Biochemist: Let's begin with the two chains. The target is an HTH arsR-type domain-containing protein, from a family of DNA-binding regulators.
Target sequence: MPKQTLTVLEPEVCCAPLATAAVPAEAAADLAASFKALGDPVRLQLMSMIASADGGEACVCDLTPAFDLTGPTISHHLKVLREAGLVESDRRGTWVWYRANRPKLAALSALLAIGAPTA
The starting binder is a 65-residue minibinder.
Starting binder sequence: SNPALRELAEALADFFRSVRTLIRRERRRRRRRGGRAERRLDQLEEQVERIEARWASVFAEALSS

Modelled complex:
């Protein structure tokens, strides 16, 4: 069964508490940009697929068939994720490959897990 | 009062909405396969609701000044 959803909610790093203070302004702006990029069901699913891919990376050719959308539309969503720093990409011949920015995902997961019981 | 914090609150609201959309899609997919709702999806939905409620409280306090 594919883990195409909700990988963002599985923290790989122990929770970073924000217990005593509001999120600092600089951190809030960066976090907002990241969550804005993930505030779309297609991009969230893409992020989950990339983050859970065997070998830690996924080819755009393997991502596109999961959707009833055109290749250019999927590429646009991936560009939004890349510009937000959530994925990195490199071209290998005809195809572009994507991998998750795991330190950034860990930071987002830590924020979401403030006070939440997680393993 | 804090524009960056308001942006974060709005972005998180959209993010949680997207998560709920994906959970609903996965439930429909499993129903079409003849399965019952899995316990894991129920647990995940409850976890998402708890996290969302906590952040709603945090933002309500932080933005009410």
């Amino acid at each position: 069964m594919p883990k195409q959803t909700l990988t963002v909610l599985e923290p790989e790093v122990c929770c970073a508490p924000l217990a005593t203070a509001a999120v600092p302004a600089e951190a809030a702006a960066d976090l907002a940009a990241s969550f804005k990029a993930l505030g779309d069901p297609v991009r969230l699913q893409l992020m989950s697929m990339i983050a859970s891919a065997d070998g830690g990376e996924a080819c755009v050719c393997d991502l596109t068939p999961a959707f009833d959308l055109t290749g250019p539309t999927i590429s646009h969503h991936l560009k939004v994720l890349r510009e937000a720093g959530l994925v990195e990409s490199d071209r290998r011949g005809t195809w572009v490959w994507y991998r998750a920015n795991r330190p950034k995902l860990a930071a987002l997961s830590a924020l979401l897990a403030i006070g939440a019981p997680t393993a | 009062s804090n524009p960056a914090l308001r942006e974060l609150a709005e972005a998180l609201a959209d993010f949680f909405r997207s998560v709920r959309t994906l959970i609903r899609r996965e439930r429909r997919r499993r129903r079409r396969r003849g399965g019952r709702a899995e316990r894991r999806l129920d647990q995940l939905e409850e976890q998402v609701e708890r996290i969302e409620a906590r952040w709603a409280s945090v933002f309500a306090e932080a933005l009410s000044s």
Where do they meet?

Structural biologist: Two binder helices cover a mostly greasy surface. Helix 1 runs along target Ala25 to Gln45, with binder Phe15 among target Phe35, Leu38, Leu44 and Leu112. Binder Glu7 forms a salt bridge with target Lys36, and binder Ser18 hydrogen-bonds to the backbone of target Gly39 and Asp40. Helix 2 brings binder Ile51, Arg54 and Trp55 to target Leu111 through Gly115. The structures are modelled, and whether each change strengthens, weakens or preserves binding is likewise computed, not measured.

Biochemist: The first trial is p.Asp14His + p.Ser18Arg + p.Leu22Ser. How does it fare?

Structural biologist: Predicted binding is greatly reduced, so the starting design stays the incumbent. Binder Ser18 sits against target Gly39, Asp40 and Pro41, and binder Leu22 against target Pro41, Leu44 and Gln45; Asp14 only grazes Gly39. With all three changed, the model finds no dependable bound arrangement. Probably a long, charged arginine suits Ser18's tight spot poorly, while serine gives up leucine's greasy surface.

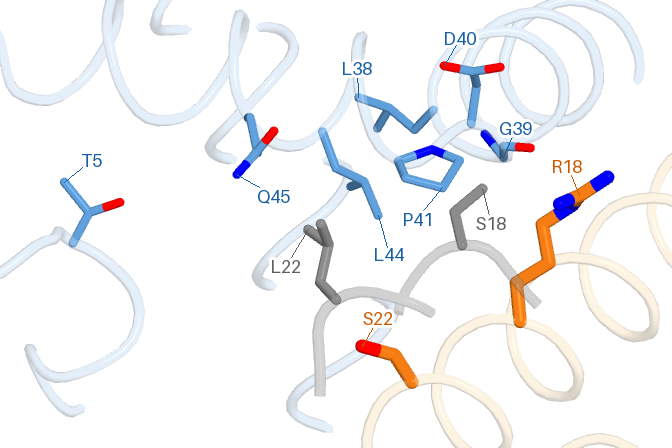
Close-up of p.Ser18Arg and p.Leu22Ser, old side chains gray and new ones orange, with target residues including Gly39, Pro41 and Leu44 in blue. The close-ups each come from a single predicted structure, whose polar contacts are dashed; the text follows the consensus of the predictions, so the two can differ.

Biochemist: Next, p.Glu7Gln + p.Ile23Pro + p.Arg30Ile on that same design?

Structural biologist: This trial also brings a large predicted loss, and the incumbent stands. Binder Glu7 touches target Ala32 and pairs with Lys36; glutamine has no charge to keep that salt bridge. Binder Ile23 and Arg30 have no steady target contact, but proline tends to break helices, which may be why the bound pose becomes unreliable. The trial can't separate the three.

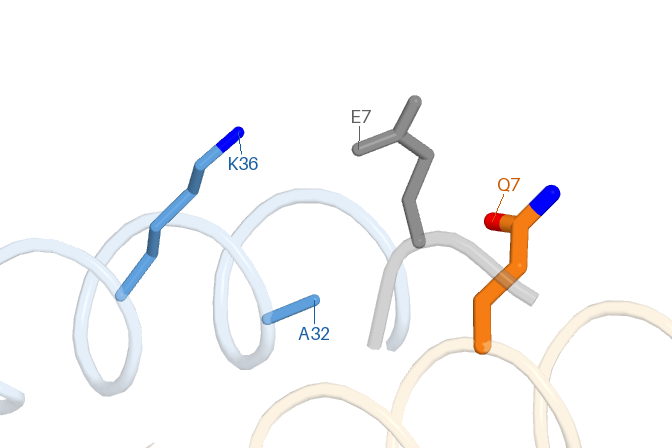
Close-up of p.Glu7Gln beside target Ala32 and Lys36.

Biochemist: What about p.Phe15Trp + p.Val19Leu + p.Arg25Tyr?

Structural biologist: Far weaker binding is predicted, and the incumbent is kept. Binder Phe15 lies among target Phe35, Leu38, Leu44 and Leu112, Val19 meets Leu44, and Arg25 just reaches Pro41. None of these contacts can be trusted in the new model. Tryptophan may simply be too large for phenylalanine's place, though the other two changes could contribute.

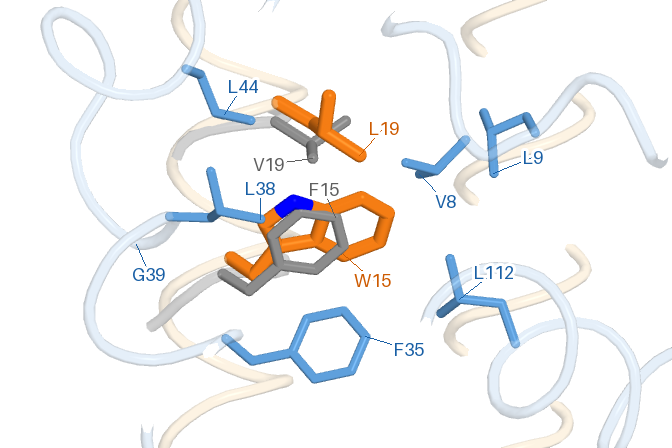
Close-up of p.Phe15Trp and p.Val19Leu with target residues including Phe35, Leu38, Leu44 and Leu112.

Biochemist: Now p.Ser18Ala + p.Val19Gln + p.Ile51Thr, again on the starting design?

Structural biologist: Predicted binding is improved, and all three changes are carried forward in a new incumbent. Binder Ala18 loses serine's hydrogen bonds to the backbone of target Gly39 and Asp40 but still packs against both and Pro41. Gln19 keeps Leu44, and Thr51 keeps Leu112. The pose shifts, and unchanged binder Arg54 gains a hydrogen bond to the backbone of Leu112 and contact with Ala116. Those gains may outweigh the lost ones, but no single change can claim the credit.

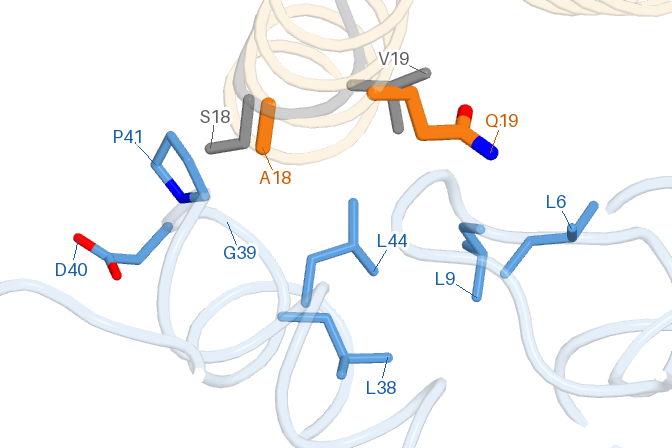
Close-up of p.Ser18Ala and p.Val19Gln with target residues including Gly39, Asp40, Pro41 and Leu44.

Biochemist: On this new incumbent, what do p.Ala11Gly + p.Glu26Asp + p.Phe59Leu do?

Structural biologist: They leave predicted binding reduced, so none is kept. Binder Ala11 packs against target Ala32, Phe35 and Lys36, whereas glycine, without a side chain, only brushes them. Binder Leu8 gains Phe35 and Trp55 gains Ile114, yet the design still ranks lower. Binder positions 26 and 59 lack steady target contacts before the change, so the cause stays open.

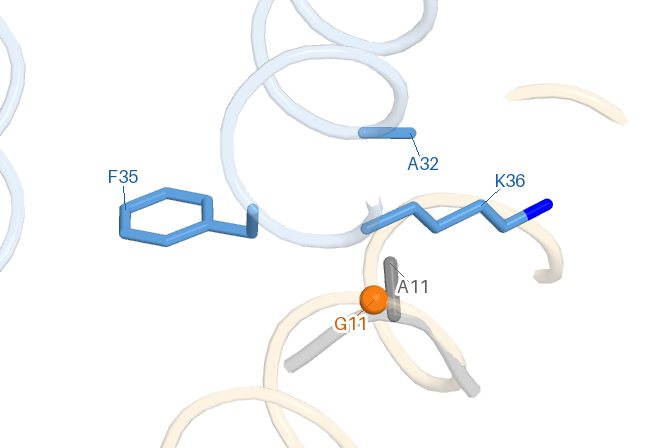
Close-up of p.Ala11Gly beside target Ala32, Phe35 and Lys36.

Biochemist: And p.Arg6Val + p.Glu26Asp + p.Arg33Glu?

Structural biologist: Reduced again, by prediction, and the incumbent is unchanged. None of these three binder residues holds the target steadily before or after. Trp55 even picks up target Ile114. The contacts don't explain the loss.

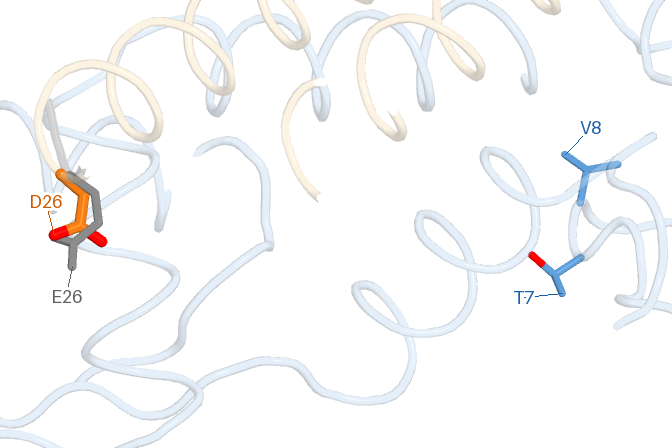
Close-up of p.Glu26Asp with target Thr7 and Val8.

Biochemist: Does p.Glu26Gln + p.Leu41Gly + p.Leu44Tyr behave differently, given that it also avoids the interface?

Structural biologist: It is predicted to bind much less well, and the incumbent remains. The three binder positions touch nothing steadily on the target, but the pose moves: binder Leu22 loses target Pro41, Thr51 loses Leu112, and Arg54 loses its hydrogen bond to the backbone of Leu112. Glycine makes helices more flexible, so Leu41Gly may disturb helix 2 from within, though it isn't tested alone.

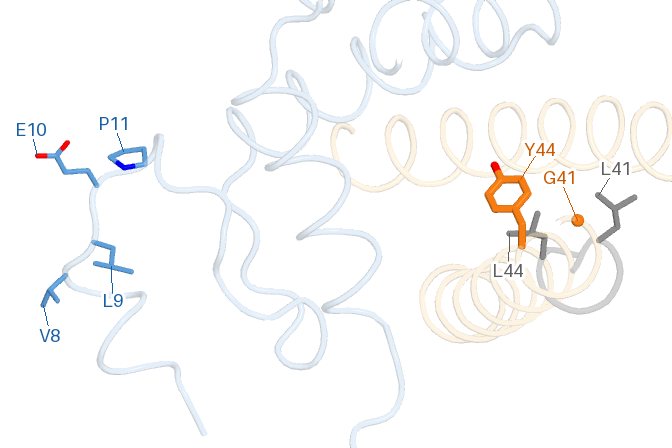
Close-up of p.Leu41Gly and p.Leu44Tyr with target Val8, Leu9, Glu10 and Pro11.

Biochemist: Then p.Asn2Arg + p.Ala11Gly + p.Ala13Ser brings glycine back at position 11. What happens?

Structural biologist: Here predicted binding is improved, and all three changes join the incumbent. As before, Gly11 only skims target Ala32, Phe35 and Lys36, while binder Leu8 gains Phe35 and Trp55 gains Ile114. Binder Arg2 and Ser13 make no steady target contact. Since glycine sat in a weaker combination earlier, it can't be credited alone; its partners matter, and the contacts don't show how.

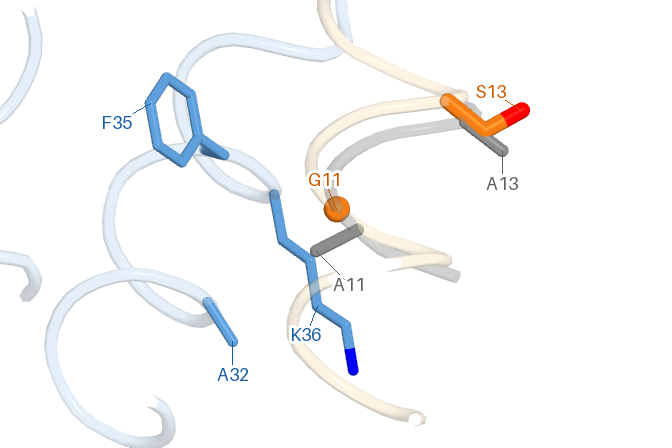
Close-up of p.Ala11Gly and p.Ala13Ser with target Ala32, Phe35 and Lys36.

Biochemist: With those six changes in place, what does p.Gln43Arg + p.Glu46Arg + p.Val58Ile add?

Structural biologist: Predicted binding is essentially unchanged, so the incumbent is retained. The two arginines on binder helix 2 find no steady target partner, and Ile58 does no more than graze target Ile114. Added positive charge and one slightly larger greasy side chain have little visible to act on.

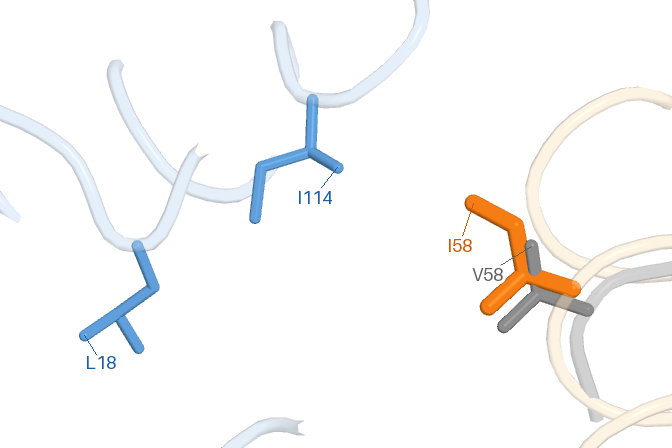
Close-up of p.Val58Ile with target Leu18 and Ile114.

Biochemist: How about p.Gly11Glu + p.Arg29Gln + p.Arg54Tyr?

Structural biologist: A severe drop in predicted binding follows, and the incumbent holds. Binder Glu11 does pack against target Ala32, Phe35 and Lys36, but Glu7 loses its salt bridge with Lys36. Arg54 had hydrogen-bonded to the backbone of target Leu112 and Ile114 and packed on Gly115 and Ala116; Tyr54 keeps only Gly115. Losing these polar links is a likely part of the cost.

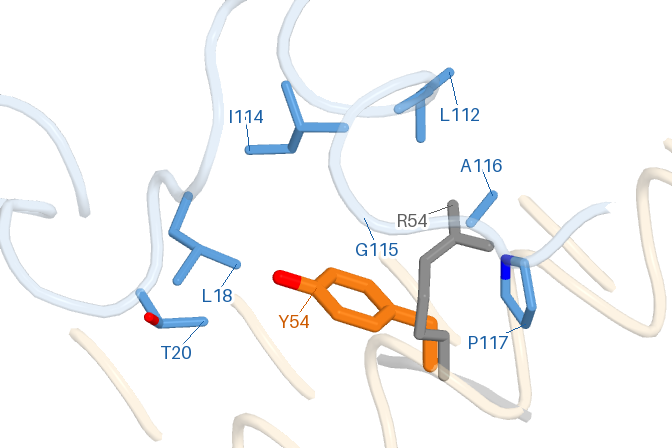
Close-up of p.Arg54Tyr with target residues including Leu112, Ile114, Gly115 and Ala116.

Biochemist: Can p.Ser1Tyr + p.Gly11Ala + p.Trp55Leu do better by adding contacts?

Structural biologist: No; predicted binding is much reduced, and the incumbent stays. Binder Tyr1 packs on target Ala25, and Ala11 regains Ala32, Phe35 and Lys36. But Leu55 exchanges tryptophan's contacts with Leu111 and Ile114 for Leu112 alone. The smaller side chain probably covers less of this greasy patch, although the changes aren't separated.

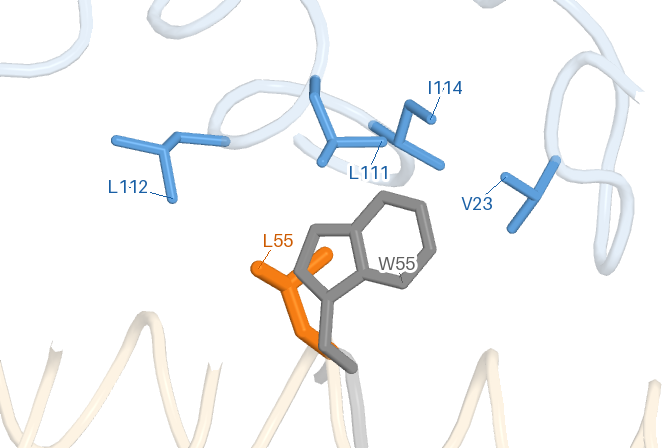
Close-up of p.Trp55Leu with target Val23, Leu111, Leu112 and Ile114.

Biochemist: What of p.Glu7Lys + p.Leu12Phe + p.Arg25Tyr?

Structural biologist: Predicted binding falls heavily, leaving the incumbent in place. Binder Phe12 keeps target Phe35 and adds Leu111 and Leu112. Lys7, however, puts a positive charge near target Lys36 in place of the salt bridge, a likely source of repulsion. Arg54 also loses its hydrogen bonds to the backbone of Leu112 and Ile114.

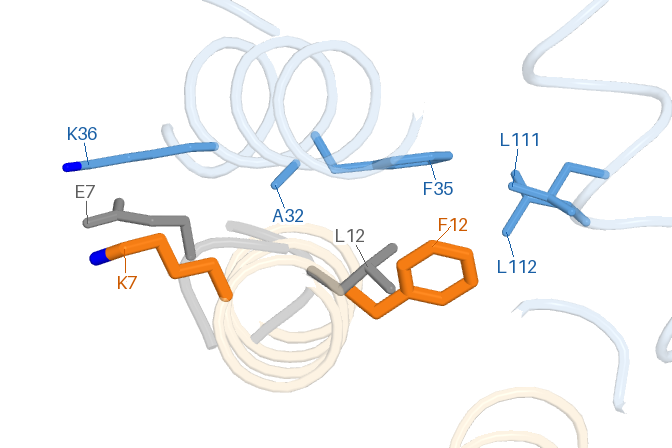
Close-up of p.Glu7Lys and p.Leu12Phe with target Ala32, Phe35, Lys36, Leu111 and Leu112.

Biochemist: And the polar trio p.Leu8Tyr + p.Phe15Tyr + p.Ala18Thr?

Structural biologist: Predicted binding is again far lower, with the incumbent untouched. Binder Tyr8 loses target Ala32 and Leu111. Tyr15 keeps all four of phenylalanine's contacts, and Thr18 adds Leu44 and a hydrogen bond to the backbone of Gly39. So contact count misleads here; hydroxyl groups placed against a greasy surface may carry a cost.

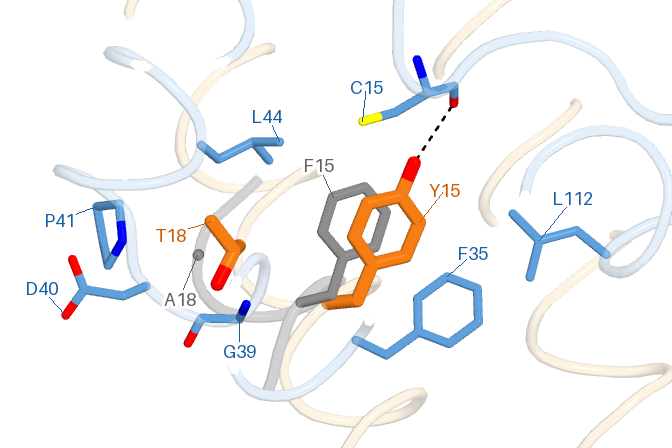
Close-up of p.Phe15Tyr and p.Ala18Thr with target residues including Phe35, Gly39, Pro41, Leu44 and Leu112.

Biochemist: Does p.Glu7Leu + p.Phe15Thr + p.Leu41Met hold together?

Structural biologist: Not in the model: predicted binding is greatly reduced and the bound pose is unreliable. The incumbent continues. Leucine can't form binder Glu7's salt bridge with target Lys36, and threonine is too small to replace Phe15's broad contact with Phe35, Leu38, Leu44 and Leu112. Either loss could plausibly hurt; Leu41 has no steady target contact.

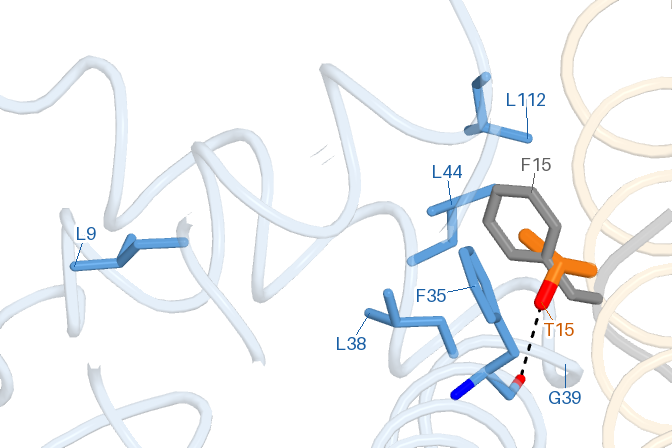
Close-up of p.Phe15Thr with target residues including Phe35, Leu38, Leu44 and Leu112.

Biochemist: Next comes p.Gln19Glu + p.Leu22Met + p.Glu26Asp. These look gentler.

Structural biologist: Even so, predicted binding is reduced, though less drastically, and the incumbent stays. Binder Glu19 still packs on target Leu44, Met22 keeps Pro41, Leu44 and Gln45 while adding Leu6, and Asp26 also reaches Leu6. Meanwhile, unchanged Glu7 loses its salt bridge with Lys36. That loss may outweigh the new contacts.

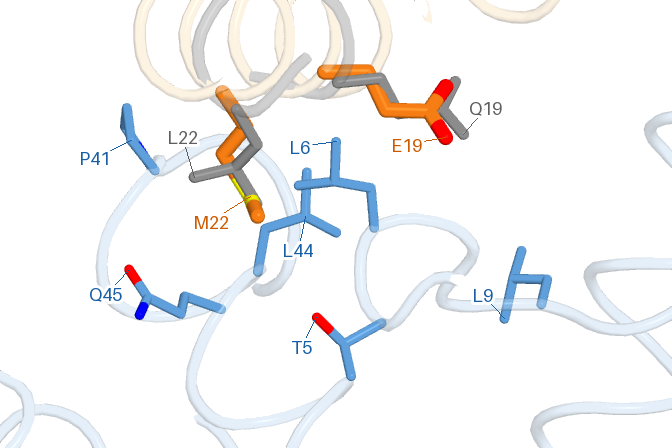
Close-up of p.Gln19Glu and p.Leu22Met with target residues including Leu6, Pro41, Leu44 and Gln45.

Biochemist: What does p.Leu8Gly + p.Leu12Arg + p.Arg54Lys do?

Structural biologist: It causes a large predicted loss, with no reliable bound pose, and the incumbent is kept. Binder Leu8 covers target Leu31, Ala32, Phe35 and Leu111, and Leu12 covers Phe35. Glycine removes one greasy side chain and arginine puts charge in place of the other, a likely problem here. Lys54 keeps Arg54's positive charge, but its own effect can't be isolated.

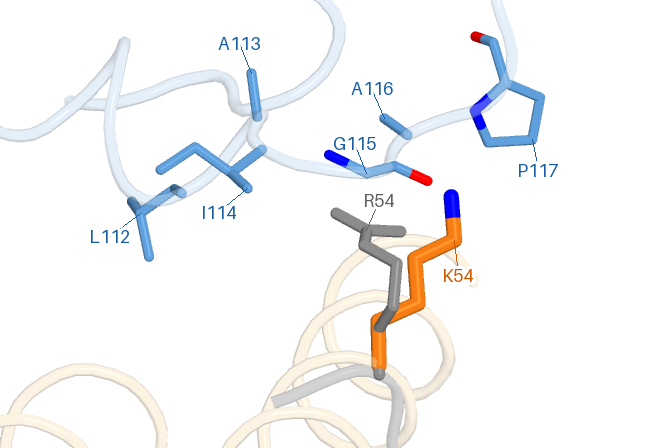
Close-up of p.Arg54Lys, with the variant laid onto the earlier design's pose, near target residues including Leu112, Ile114, Gly115 and Ala116.

Biochemist: That was the last trial. Which design leads?

Structural biologist: The incumbent carrying p.Asn2Arg + p.Ala11Gly + p.Ala13Ser + p.Ser18Ala + p.Val19Gln + p.Ile51Thr. Its predicted binding is far better than the starting design's.
Final binder sequence: SRPALRELAEGLSDFFRAQRTLIRRERRRRRRRGGRAERRLDQLEEQVERTEARWASVFAEALSS

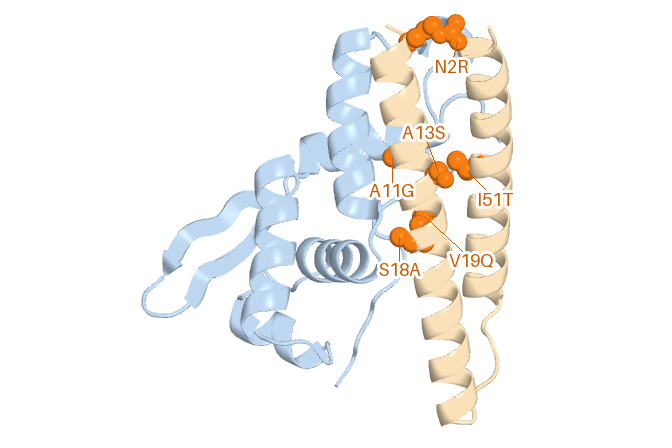
The whole final complex, with the target pale blue, the binder pale orange, and the side chains that differ from the start shown as orange spheres.

Biochemist: So what does this target want from a binder?

Structural biologist: The predictions favor a greasy helix 1 face: leucine at binder positions 8, 12 and 22, and phenylalanine at 15, against target Leu31, Phe35, Leu38, Pro41, Leu44 and Leu112. Every replacement tried there sits in a weaker combination, even when contacts survive. Keep glutamate at 7 to pair with target Lys36, avoiding neutral or positive substitutes. At 18, small alanine is favored beside target Gly39 to Pro41; glutamine at 19 and threonine at 51 are accepted with it.

On helix 2, keep Arg54 for the backbone of target Leu112 and Ile114, and Trp55 for Leu111 and Ile114. Glycine at 11 works only in the right company. Avoid proline within helix 1, and be wary of changes away from the interface, such as those at 26 and 41. Because changes came in threes, these are leanings, not proofs for single residues, and a longer list of contacts doesn't guarantee stronger predicted binding.